Q: Which surface of the target does the binder cover?

A: The target is a eukaryotic glutaredoxin domain-containing protein. The binder, a nanobody, covers a strand, a glycine-rich loop and neighboring helices. All structures and outcomes here are computed, so experiments might show something different.

Q: The target sequence is: MGLLASRPSGSAMDIESTISENDMVVFATSTCPFCAQAISRLQQEGFEPKVIYLDGATRSVLASKTGQTSVPQVFVKSQFIGGCNDGGLGGTLPLLANGTIKEMMES

The starting nanobody is: QVQLVESGGGLVQAGGSLRLSCAASGSTISNKLMGWYRQAPGKQRELVAAIWRKSPPYYADSVKGRFTLSRDNAKNTVYLQMNSLKPEDTAVYYCNVGGYTAYWGQGTQVTVSS

The two are predicted to dock like this:
């Protein structure tokens, strides 16, 4: 019986790397209507977000970092913009509407 | 690690003005999404305004036309100019940085008397 412990795959470290390595990330759950709405609106604007479906453990880690327990949780250029309509520093739809997300992606 | 210090709160009569400051240290804020939240007693915290670089700021409907969010990158500081203040604006105001790890200031009290 080996005494070596391996680290769990898909741990909290993947969240931070995902955010830093991708310009647009949506953390979602598979049955979330607001997640689908946010993803669809980003795609309509010509963006292709990296979509990550959370399990309970990774959702808890994400919430402890951002302070938001609900989904979606959307990051653009490693900045937390919020959920679909609110949260973070504005939410996806309001920050698409005022041009902030487009400006962040062009930066 | 970013540290945020709010200042500029106080007691003011309705119709008056205040300018809040959020001084950041430990990192530059020039490429960070910055904003202000407020929380009145017994109410949920609400986003007031947010700014990315020189993009037009986001404002909550309740403050549009009265509040102006700006930044001074040389001073590593964000300002919230609050004009035409109403008793409903009474709250603790918090500065926030929108990175992966949420950084909040300690808050500054704004009290608007009628």
């Amino acid at each position: 019986m080996g005494l070596l412990a391996s680290r769990p795959s898909g741990s909290a470290m993947d969240i931070e790397s995902t955010i830093s390595e991708n310009d647009m990330v949506v953390f979602a759950t598979s049955t979330c209507p607001f997640c689908a709405q946010a993803i669809s609106r980003l795609q309509q604007e010509g963006f292709e977000p990296k979509v990550i479906y959370l399990d309970g453990a990774t959702r808890s880690v994400l919430a402890s970092k951002t302070g938001q327990t609900s989904v979606p949780q959307v990051f653009v250029k490693s900045q937390f913009i919020g959920g679909c309509n609110d949260g973070g520093l504005g939410g996806t739809l309001p920050l698409l509407a005022n041009g902030t997300i487009k400006e962040m992606m062009e930066s | 690690q970013v540290q945020l210090v709010e200042s500029g709160g106080g007691l003011v009569q309705a119709g008056g003005s205040l300018r809040l400051s959020c001084a950041a240290s430990g990192s530059t804020i020039s490429n960070k999404l910055m904003g202000w939240y407020r929380q009145a007693p017994g109410k949920q915290r609400e986003l007031v305004a947010a700014i990315w670089r020189k993009s037009p700021p986001y404002y909550a409907d309740s403050v549009k036309g009265r509040f102006t969010l700006s930044r001074d990158n040389a001073k590593n500081t964000v300002y919230l100019q609050m004009n035409s203040l109403k008793p409903e604006d009474t709250a603790v105001y918090y500065c926030n940085v929108g990175g992966y790890t949420a950084y909040w200031g300690q808050g500054t009290q704004v009290t608007v008397s009628s």

What holds them together?

A: Numbering runs sequentially along each chain, without an antibody scheme. The binder's L33, L47 and A50 surround target L89, while its W52 lies against target T100, E103 and M104. In CDR3, its G98 pairs backbones with target F80.

Q: In the first trial, does Y to V at position 100 gain or lose affinity?

A: It gains predicted affinity and becomes the working design. The tyrosine touches target I15, E16, I19, K65 and F75, whereas valine keeps only K65. Binder T101 now hydrogen-bonds to the backbone of target S64 and K65, replacing a bond from binder A102. The smaller residue may let CDR3 settle closer.

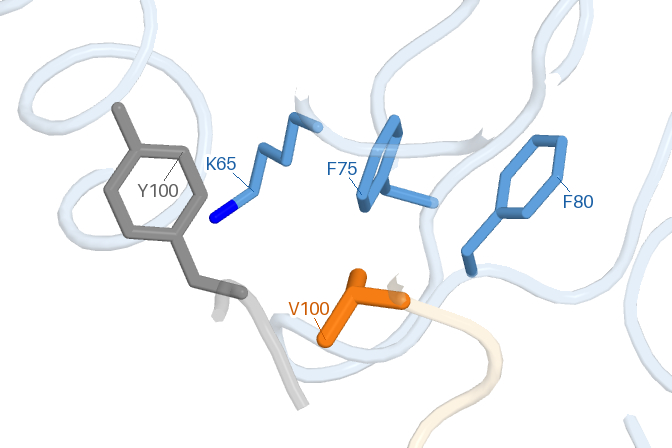
Y to V at position 100 near target K65, F75 and F80, with the old side chain gray, the new orange and target residues blue. Each close-up shows one of several predicted models, with close polar atoms joined by dashes; some don't hold up in repeat predictions, and the text doesn't count them.

Q: Is K to Y at position 32 bad news for binding?

A: No, predicted binding rises, and the mutation is kept. Either CDR1 side chain only grazes target Q79. New hydrogen bonds appear in CDR2, from binder K54 to target E103 and binder S55 to target G99, so the benefit seems indirect.

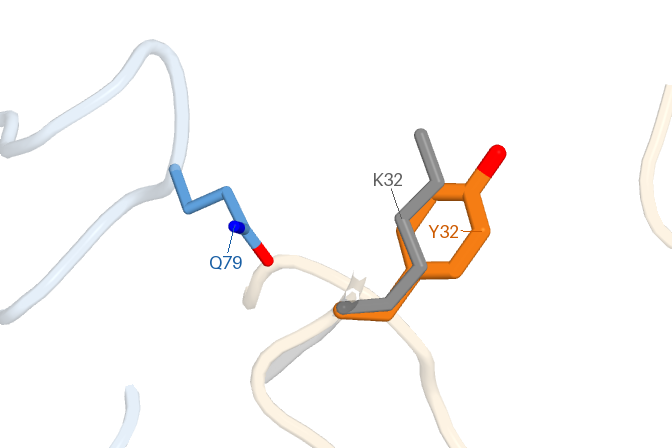
K to Y at position 32, beside target Q79.

Q: Does S to R at position 55 disrupt association?

A: Yes, severely, in the prediction. Serine hydrogen-bonds to target G99 and E103. Arginine makes a salt bridge with E103 and bonds to target N98, but binder K54 and P56 lose their backbone bonds. Its bulk probably unsettles a closely fitted loop.

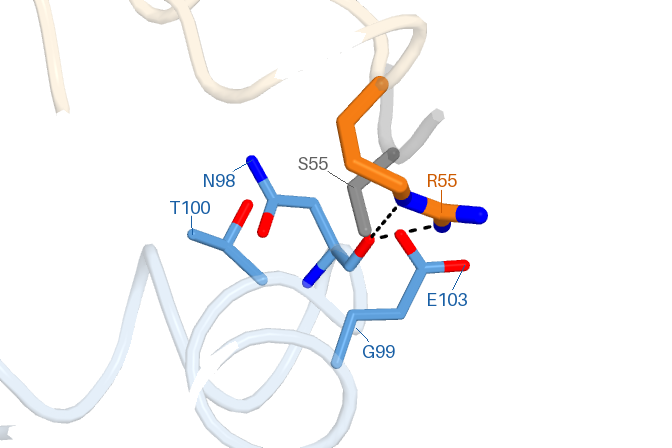
S to R at position 55, with target N98, G99, T100 and E103.

Q: What does N to Q at position 31 do to target engagement?

A: Probably little, by the model, so the working design stands. This CDR1 residue bonds to target Q79 through its backbone, which the longer side chain preserves.

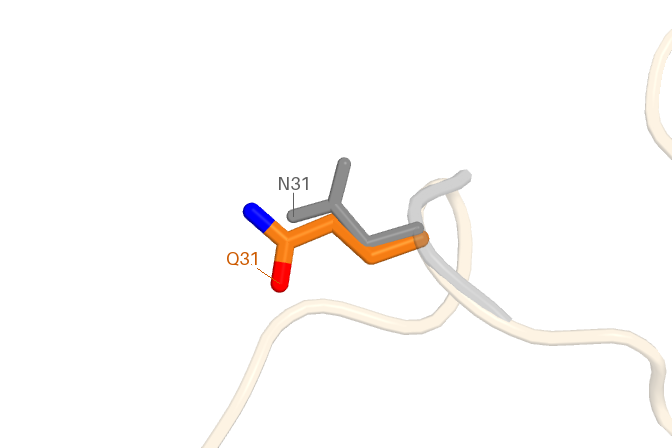
N to Q at position 31, with no target residue near enough to draw.

Q: Does affinity rise or fall with W to L at position 52?

A: Predicted affinity falls sharply. Tryptophan spreads across target T100, E103 and M104, while the leucine variant has no reliable modelled placement. This helix face may need a broad, flat ring.

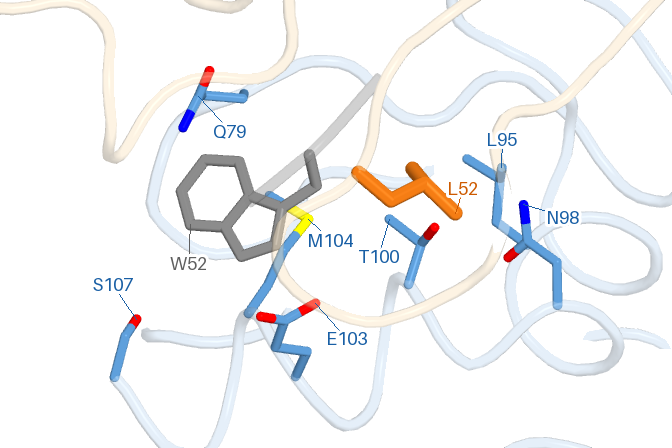
W to L at position 52, overlaid near target T100, E103 and M104.

Q: Does binding suffer with Y to F at position 32 plus G to I at position 98?

A: Yes, predicted binding suffers badly, and the complex becomes uncertain. Binder Y32 only brushes target Q79, while G98 pairs with target F80. A branched side chain could obstruct that pairing, but neither mutation is tested alone.

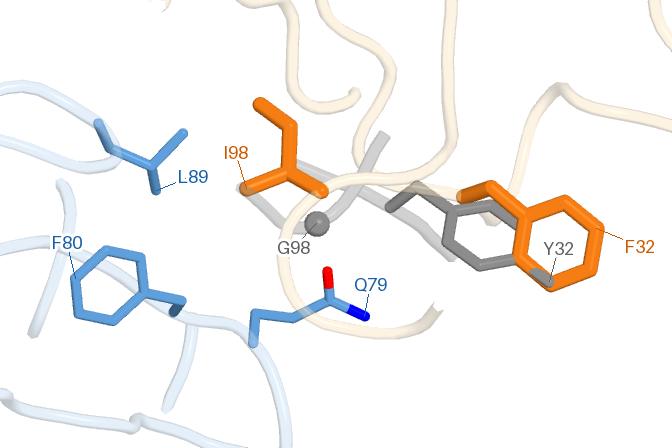
Y to F at position 32 and G to I at position 98, near target Q79, F80 and L89.

Q: Is association disrupted by W to Y at position 52 with A to R at position 102?

A: No, it is predicted to improve, and both mutations join the working design. Tyrosine keeps tryptophan's contacts with target T100, E103 and M104 and adds a hydrogen bond to target S107. Neither residue at binder position 102, in CDR3, contacts the target steadily. The new bond is a plausible cause, though the pair is never separated.

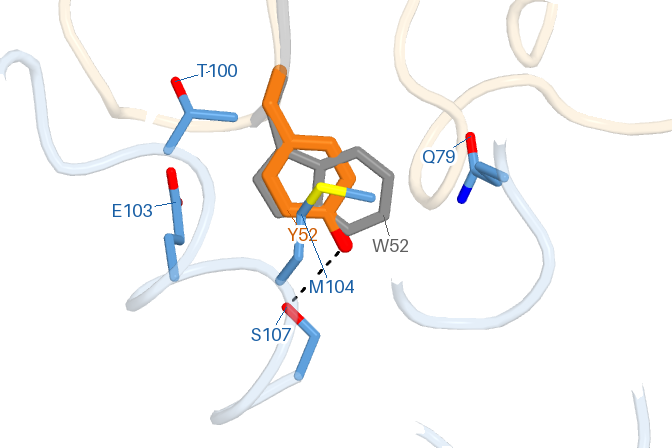
W to Y at position 52, with target T100, E103, M104 and S107.

Q: How does S to R at position 55 affect engagement in this background?

A: Expect weaker engagement. Arginine again trades serine's bond to target G99 for one to N98 and forms the E103 salt bridge. Binder K54 loses its bond to E103, and binder L33 leaves target M104. The charge pair apparently cannot repay those losses.

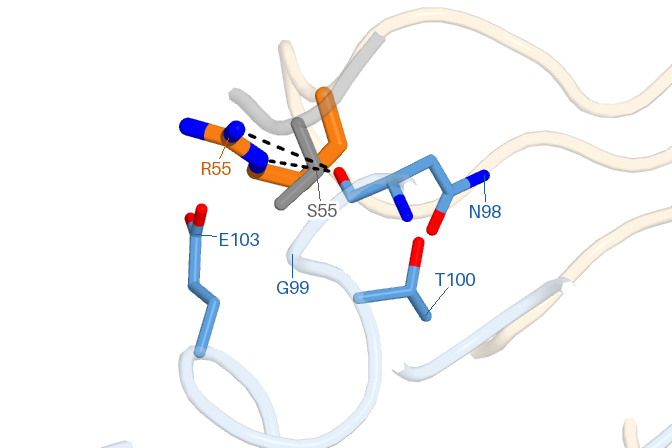
S to R at position 55, beside target N98, G99, T100 and E103.

Q: Is affinity gained or lost with P to L at position 57?

A: Much predicted affinity is lost, and no dependable pose emerges. Proline hardly touches target N98, so contacts explain little. Its rigid ring may shape CDR2.

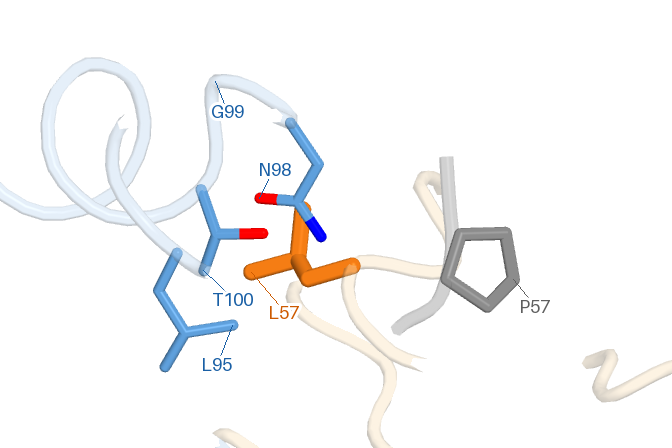
P to L at position 57, overlaid near target L95, N98, G99 and T100.

Q: Is L to I at position 33, with S to R at position 55, bad for binding?

A: Yes, predicted binding drops steeply. Isoleucine retains leucine's contacts with target L89 and M104, and arginine bonds to target N98, T100 and E103. However, the binder's framework residues Y37 and L47 lose target L89, and Y37 its bond to target G88. Arginine is already unfavorable alone, so isoleucine's share is unclear.

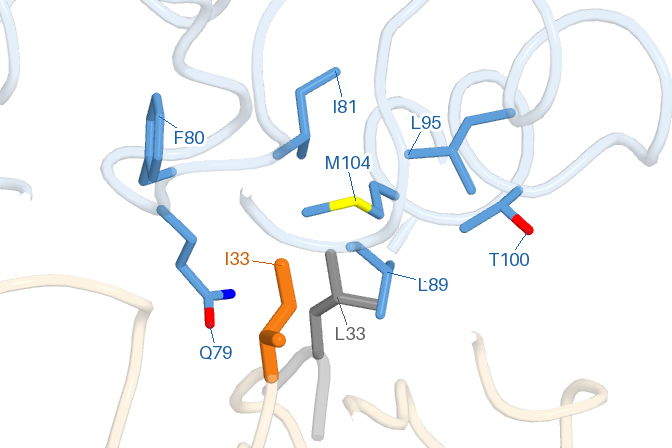
L to I at position 33, with target Q79, I81, L89 and M104.

Q: Does P to F at position 56 disrupt association?

A: Yes, modelled association weakens. Both residues make the same backbone bond to target N98, so contacts don't explain it. Losing proline may loosen CDR2.

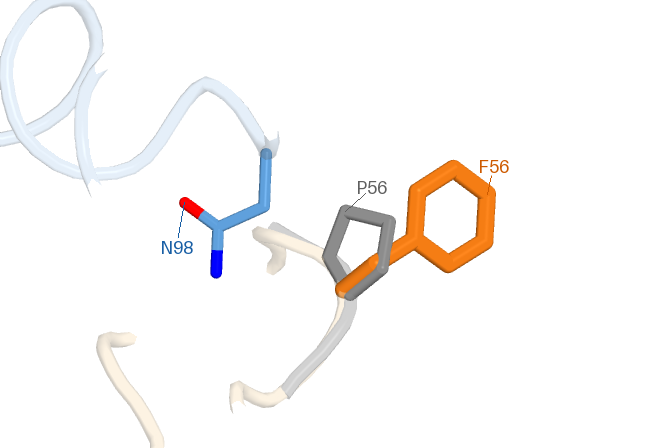
P to F at position 56, beside target N98.

Q: What happens to engagement with G to S at position 99?

A: It is predicted to stay about level, and the mutation is not kept. Glycine skims target T66, F80 and L89, and serine only F80. Binder V100 gains target I19 and F75, while binder T101 loses its bond to target S64 and other packing slips. The changes may cancel.

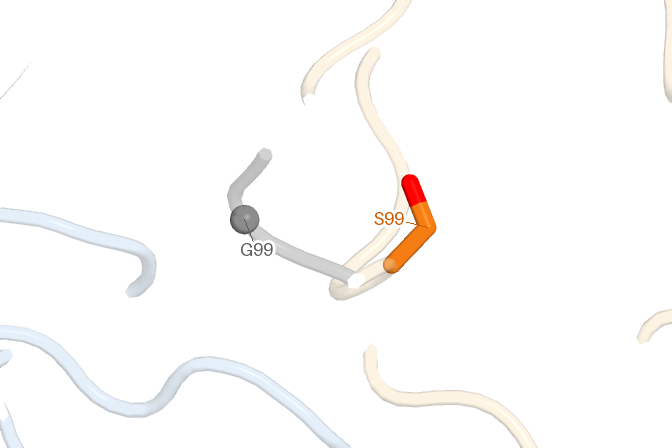
G to S at position 99, with no target residue near enough to draw.

Q: Does S to R at position 55 plus P to I at position 56 gain or lose affinity?

A: It loses heavily in predicted affinity. Isoleucine keeps proline's backbone bond to target N98. Arginine forfeits serine's bonds to target G99 and E103, this time without a salt bridge, and binder K54 also loses E103. Both mutations may distort the loop.

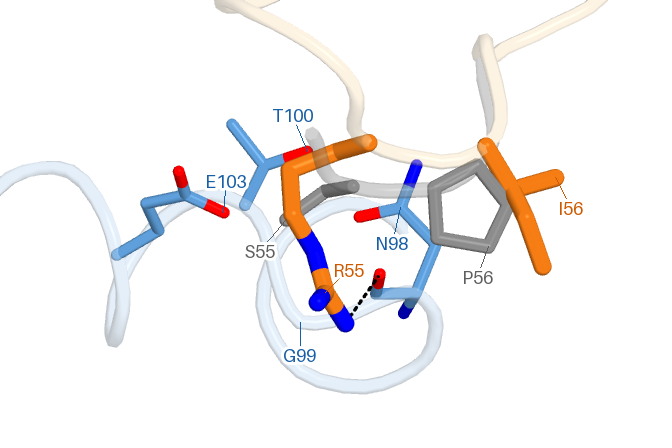
S to R at position 55 and P to I at position 56, near target N98, G99, T100 and E103.

Q: Is L to S at position 33 bad news?

A: Yes, computed binding suffers greatly. Serine adds a hydrogen bond to target Q79 and still touches L89, but gives up leucine's contact with M104. Binder Y37 also loses target L89. A small polar group probably leaves this greasy patch underfilled.

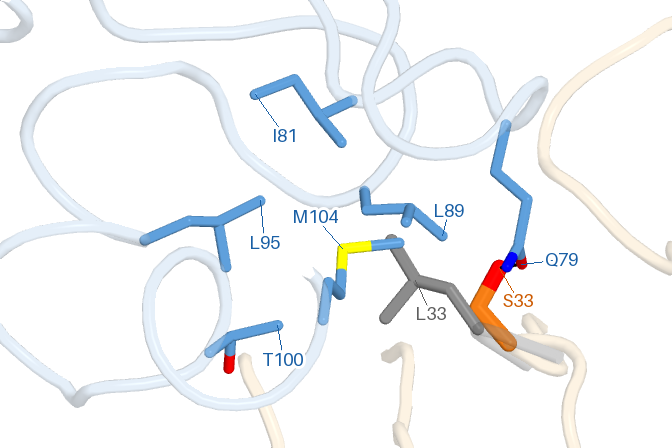
L to S at position 33, with target Q79, I81, L89 and M104.

Q: Does Y to E at position 52 disturb association?

A: Yes, drastically in the model, which finds no convincing placement. The mutation removes the ring against the target helix and the hydroxyl that reaches target S107. It would also put negative charge near target E103, likely causing repulsion.

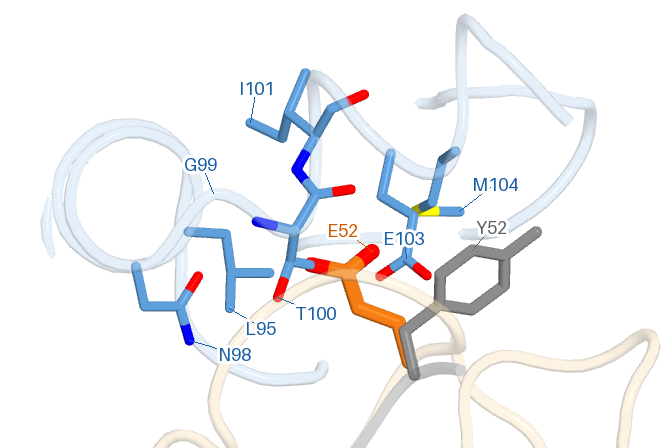
Y to E at position 52, overlaid near target T100, E103 and M104.

Q: What follows for engagement from Y to H at position 52 with P to E at position 57?

A: Far weaker engagement is predicted, with no trustworthy pose. Histidine offers the target helix a smaller, more polar ring than tyrosine, and glutamate replaces a proline that may brace CDR2. Either could be responsible.

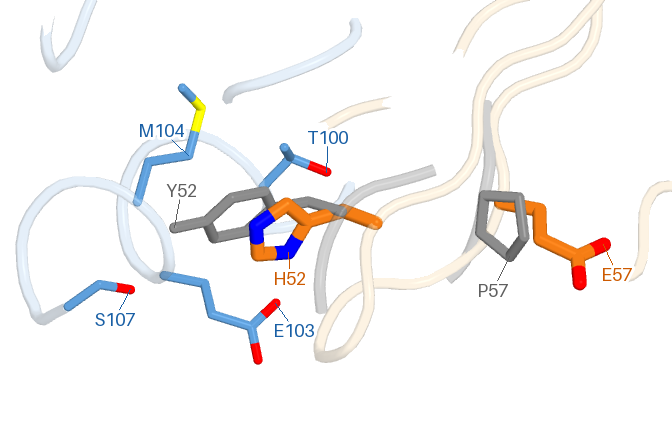
Y to H at position 52 and P to E at position 57, near target T100, E103, M104 and S107.

Q: Which design is best overall?

A: The one carrying Y32, Y52, V100 and R102. It is predicted to bind far better than the start, with a confidently modelled interface: QVQLVESGGGLVQAGGSLRLSCAASGSTISNYLMGWYRQAPGKQRELVAAIYRKSPPYYADSVKGRFTLSRDNAKNTVYLQMNSLKPEDTAVYYCNVGGVTRYWGQGTQVTVSS

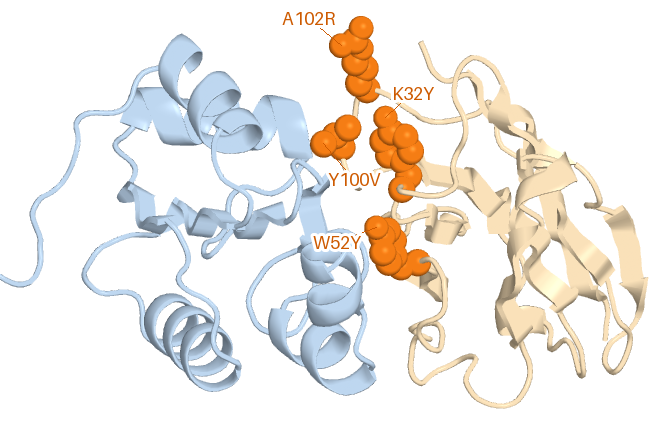
The final complex, target pale blue and binder pale orange, with changed side chains as orange spheres.

Q: What does this target want from a binder?

A: The predictions favor hydrophobic cover for target L89, from binder L33, Y37, L47 and A50, and a large aromatic at position 52 against target T100, E103 and M104. Tyrosine there also reaches target S107. In CDR2 they favor a small polar S55 and prolines at 56 and 57. In CDR3 they favor a compact V100, with G98 and T101 bonding to the backbone of target F80 and K65. Binder Y32 seems to help indirectly.

They disfavor arginine at 55, serine at 33, leucine or glutamate at 52, replacing either proline, and possibly bulk at 98. An added salt bridge or hydrogen bond appears worth little when the surrounding fit deteriorates.